# Nanobody substitutions against a bacterial DUF1659 protein

The target is a bacterial DUF1659 domain-containing protein: MAVTKVPGNSILRLVLHVGDSGSGSPILRNRSLTNVKSAASDQDIFDVATALADLQDYPLNGVTRVDNAALIQA

Starting nanobody, numbered sequentially along its chain: EVQVVESGGGLVQPGGSLRLSCAASGFSFSSDVKLIGWYRQAPGNQHERVAIILSTGTTYYPDSVKGRFTISRDNAKNTGYLQMNSLKSEDTAVYYCATVYEESRLSWTLYWGQGTQVTVSS

All structures and outcomes here come from computed predictions, not binding measurements.

## CDR3 and CDR2 beside the target's strand and helix

Binder S107, in CDR3, only grazes target S32 and T34. What does S107N do?

The prediction puts it level with the starting design, which remains the template, the best design so far. N107 brushes target R31 and S32, probably too lightly to matter.

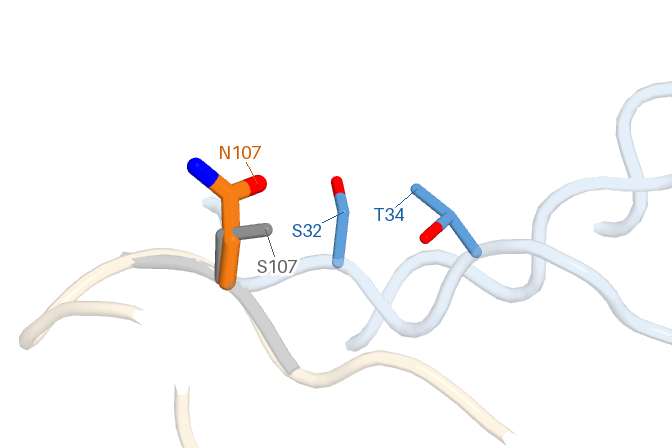
S107N beside target S32 and T34, with the old side chain gray, the new one orange and target residues blue. Only one of the repeated predictions is pictured each time, with dashes for its possible hydrogen bonds; only those that persist from model to model count as bonds in the text.

Binder L54, in CDR2, rests on target helix residues A51 and L55, while binder L106 shares a backbone hydrogen bond with target S32. How do L54M and L106E fare together?

They come out ahead in the prediction and enter the template. M54 keeps both contacts and also reaches target L52, while E106 preserves the backbone bond. Flexible methionine may fit the helix better, or glutamate may suit the target's nearby arginines; this round cannot separate them.

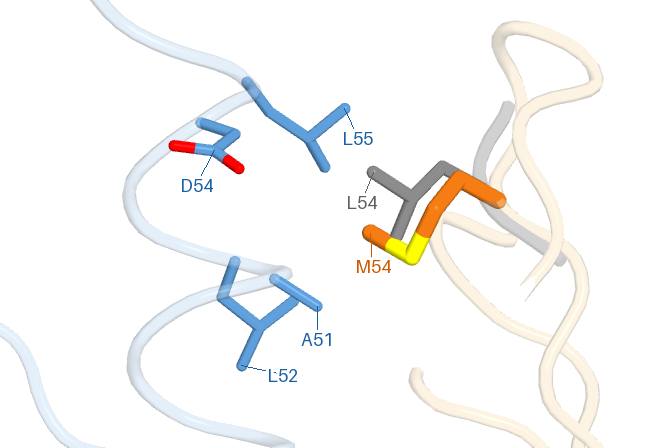
L54M with target A51, L52, D54 and L55.

## CDR1 and CDR2 around target L55

Binder K34, in CDR1, leans on target L55. What follows from K34I?

This design comes out behind, and the template keeps lysine. I34 still touches target L55, so the contacts offer no clear explanation.

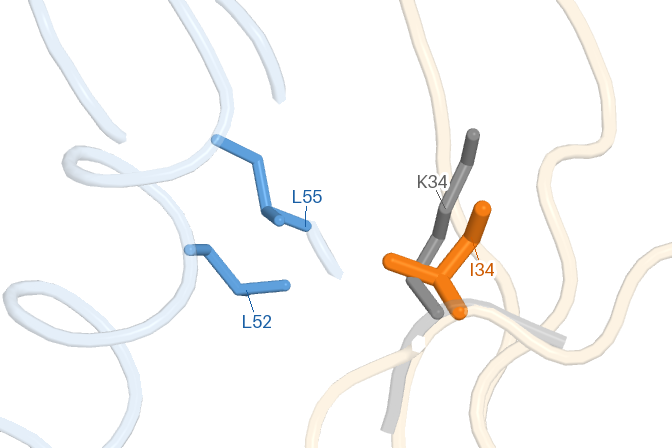
K34I near target L52 and L55.

Binder K34 and M54 both meet target L55, with M54 also covering target A51 and L52. What about K34F with M54Y?

The pair falls far behind in the prediction and is dropped. No reliable binding arrangement emerges, so new contacts cannot be read. Two aromatic rings may crowd the helix, though either alone could be responsible.

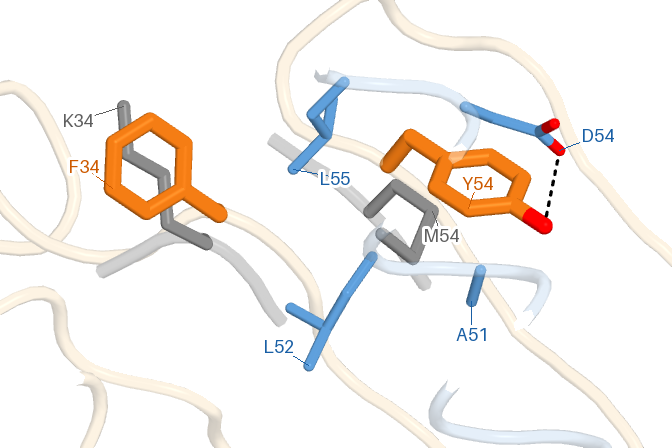
M54Y and K34F with target A51, L52, D54 and L55.

## CDR3 along the target strand, with neighboring loops

Binder S55 skims target L55. Binder W108 lies against target L14, R31, S32, L33 and L52, and its backbone bonds to target S32 and T34. Where do S55K and W108F leave the design?

It comes out behind, so neither is kept. K55 finds no steady partner, while F108 retains the backbone bonds but loses packing against target L14 and S32. The smaller ring may fill this site less well, although K55 could contribute.

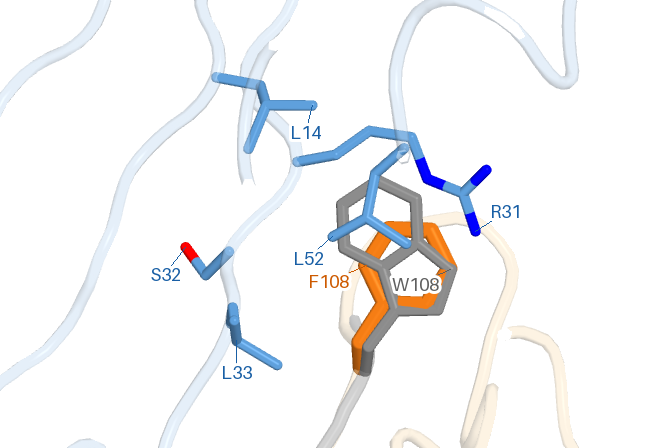
W108F among target L14, R31, S32, L33 and L52.

Next to binder W108, which spans the target's strand and helix, T109 hydrogen-bonds to target T34. What if W108F comes with T109Y?

The prediction places this pair behind the template, which stands. F108 sheds the same contacts as before, and Y109 turns to target N35, touching it and forming a hydrogen bond. Binder L110 loses its packing against target N35 and V36, and binder W112 its bond to target N35. Together these losses may outweigh the gains.

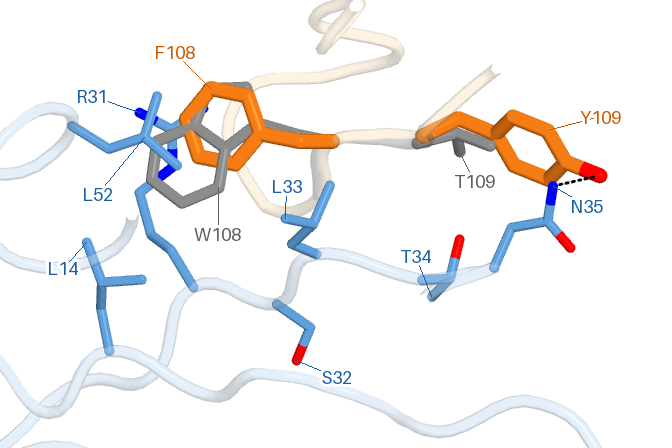
W108F and T109Y with target L14, R31 through N35, and L52.

Binder E106 pairs its backbone with target S32, and binder T109 bonds to target T34. How does the design respond to E106D with T109P?

It lands far behind in the prediction and is set aside, with no dependable placement on the target. Proline restricts the backbone and lacks an amide hydrogen, so it may disturb strand pairing, but its effect is not isolated here.

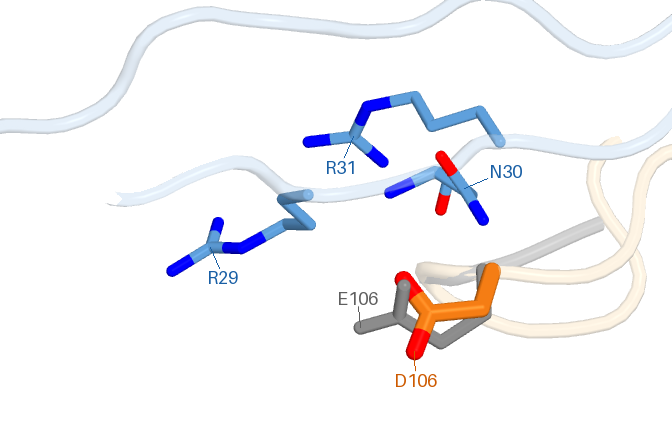
E106D near target R29, N30 and R31.

Binder M54 touches target A51, L52 and L55, and binder T109 has its bond to target T34. What comes of M54L with T109I?

The result is a predicted tie, leaving the template unchanged. L54 misses target L52, though binder L35 regains that contact, and I109 loses the hydrogen bond. Unless opposing effects cancel, neither the methionine nor that bond seems essential.

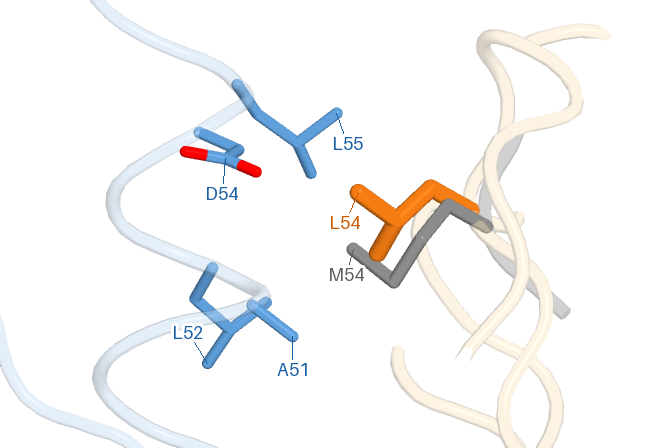
M54L with target A51, L52, D54 and L55.

Binder E102 forms a salt bridge with target R31, further along the strand from where binder T109 meets target T34. What is the effect of E102Q with T109Q?

The pair comes out behind and is discarded. Q109 still bonds to target T34, but neutral Q102 has no stable contact. The missing salt bridge is the likelier cause: binder L110 also loses packing, but it did so in the preceding tie too.

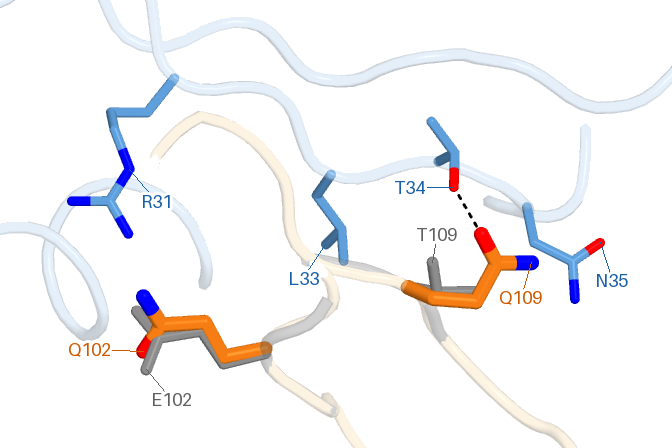
T109Q and E102Q with target R31, L33, T34 and N35.

Binder L110 nestles against target L33, N35 and V36, with backbone bonds to target T34 and N35. How does L110M compare?

Methionine comes out ahead in the prediction and joins the template. It keeps all those contacts, and binder framework residue H47 now touches target A39. An unbranched, flexible side chain may settle more comfortably on the same surface.

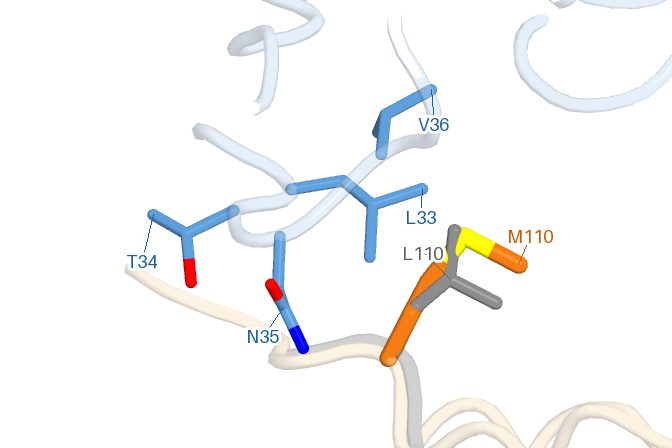
L110M against target L33, T34, N35 and V36.

Binder K34 contacts target L55, and binder R105 makes a backbone hydrogen bond to target R31. What happens with K34Y and R105Y?

The design drops far behind in the prediction, and neither tyrosine is retained. Both preserve the old contacts, which leaves the size of the drop unexplained.

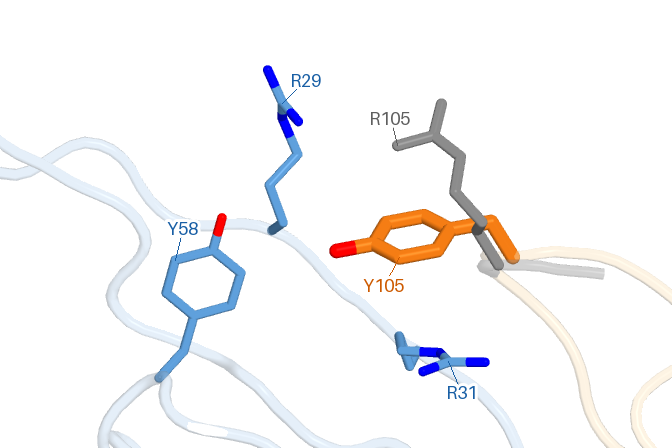
R105Y near target R29, R31 and Y58.

Binder S107 lightly brushes target R31, S32 and T34, while binder W108 reaches from that strand to target L14 and L52. Where does S107E with W108F place?

It comes out level, so the template stays. F108 again loses packing against target L14 and S32, but E107 settles against target T34 and binder V100 reaches target L52. Glutamate may offset a cost of the smaller ring, or phenylalanine's earlier partners may have caused those setbacks.

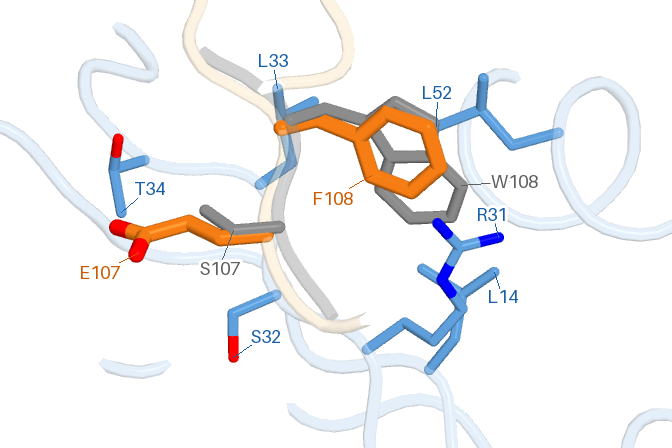
W108F and S107E with target L14, R31 through T34, and L52.

Binder D32, in CDR1, has no steady target contact, and binder S107 only skims the target strand. What do D32R and S107N bring?

Together they come out ahead in the prediction, and both pass into the template. R32 also lacks a steady partner, and N107 just grazes target S32. Since S107N alone made no clear difference in the starting design, the charge reversal may be responsible, but the contacts do not show how.

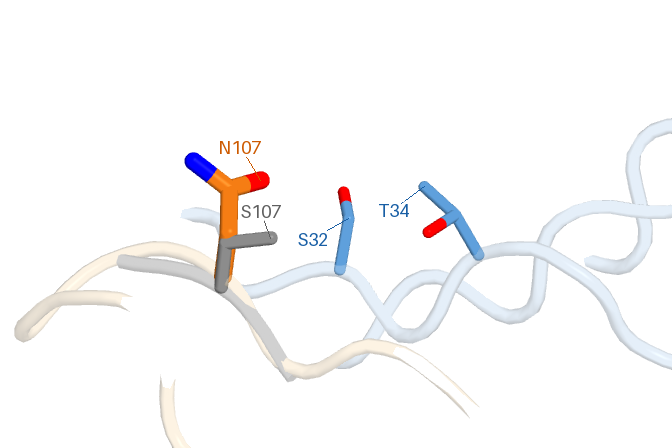
S107N beside target S32 and T34.

Binder R105 has its backbone bond to target R31, and binder W108 covers a patch that includes target L14, L33 and L52. How do R105Y and W108D perform?

They come out behind, and the template holds. The backbone bonds survive, and D108 gains a salt bridge with target R31 while losing packing against target L14, S32 and L52. A charged group probably suits this leucine-rich patch poorly, though Y105 may share the blame.

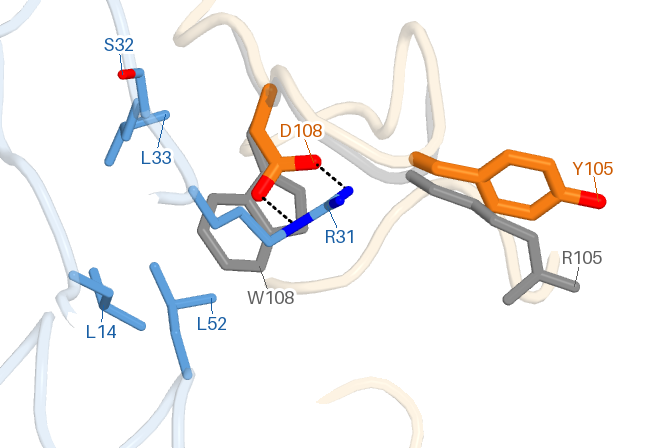
W108D and R105Y with target L14, R31, S32, L33 and L52.

Binder T109 hydrogen-bonds to target T34. What does T109P do alone?

Proline comes out behind in the prediction and is not adopted. It hardly reaches target T34, binder E102 loses its salt bridge, and binder W108 loses packing against target L14 and S32. Because isoleucine gave up the same hydrogen bond in a tie, backbone distortion is the more plausible cause.

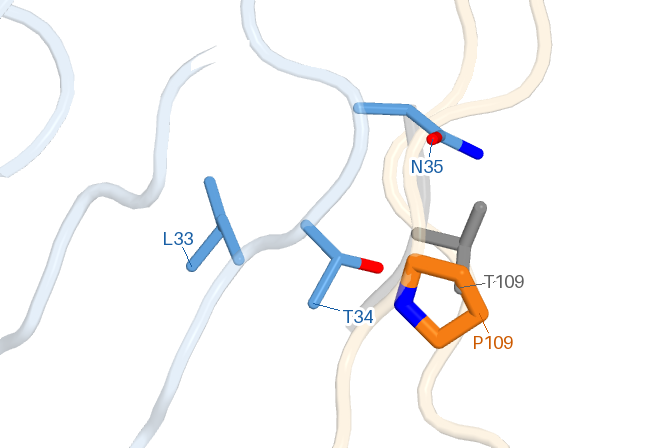
T109P with target L33, T34 and N35.

Binder E106 pairs with the backbone of target S32, and binder M110 lies across target L33, N35 and V36. What results from E106D with M110G?

The prediction leaves this pair behind, and neither is carried forward. The backbone bonds persist, but glycine has no side chain to replace methionine's packing. That loss, perhaps with added flexibility, is a likely cause, although D106 is never tested alone.

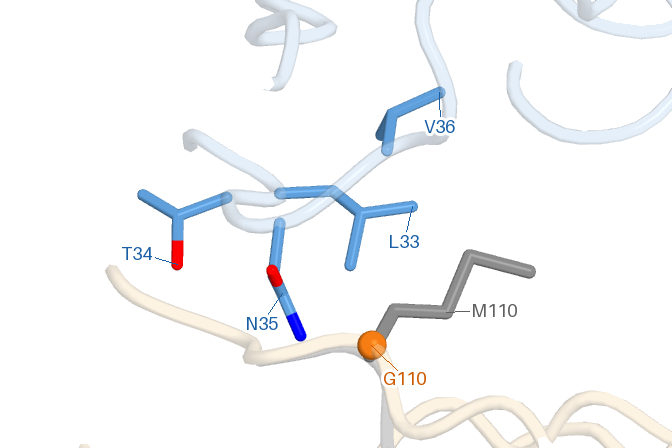
M110G with target L33, T34, N35 and V36.

## The whole interface

The best design carries D32R, L54M, L106E, S107N and L110M. It comes out far ahead of the start in the prediction, with a confidently modelled interface.

Final sequence: EVQVVESGGGLVQPGGSLRLSCAASGFSFSSRVKLIGWYRQAPGNQHERVAIIMSTGTTYYPDSVKGRFTISRDNAKNTGYLQMNSLKSEDTAVYYCATVYEESRENWTMYWGQGTQVTVSS

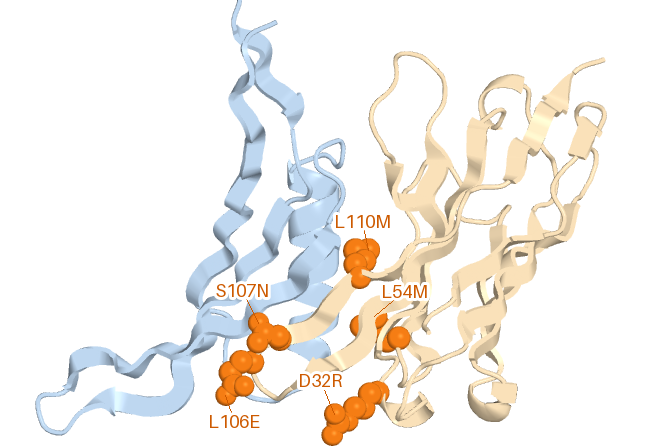
The final complex, with the target pale blue, the binder pale orange and side chains that differ from the start as orange spheres.

The predictions favor a CDR3 whose backbone, at positions 106, 108 and 110, pairs with target S32 and T34. They favor methionine at binder 110 and appear to prefer an aromatic ring at 108, most safely tryptophan, along with glutamate at 102 facing target R31. Binder 107 tolerates several polar residues.

Against the target helix, the predictions accept methionine or leucine at binder 54 and favor keeping lysine at binder 34, since every design replacing it falls behind. Binder R49, Y60 and W112 also support the modelled interface but are never varied.

The clearest things to avoid in the binder are proline at 109 and isoleucine at 34. On the weaker evidence of paired substitutions, the predictions also disfavor glycine at 110, aspartate at 108, aromatic rings at 34, and tyrosine at 54 or 105.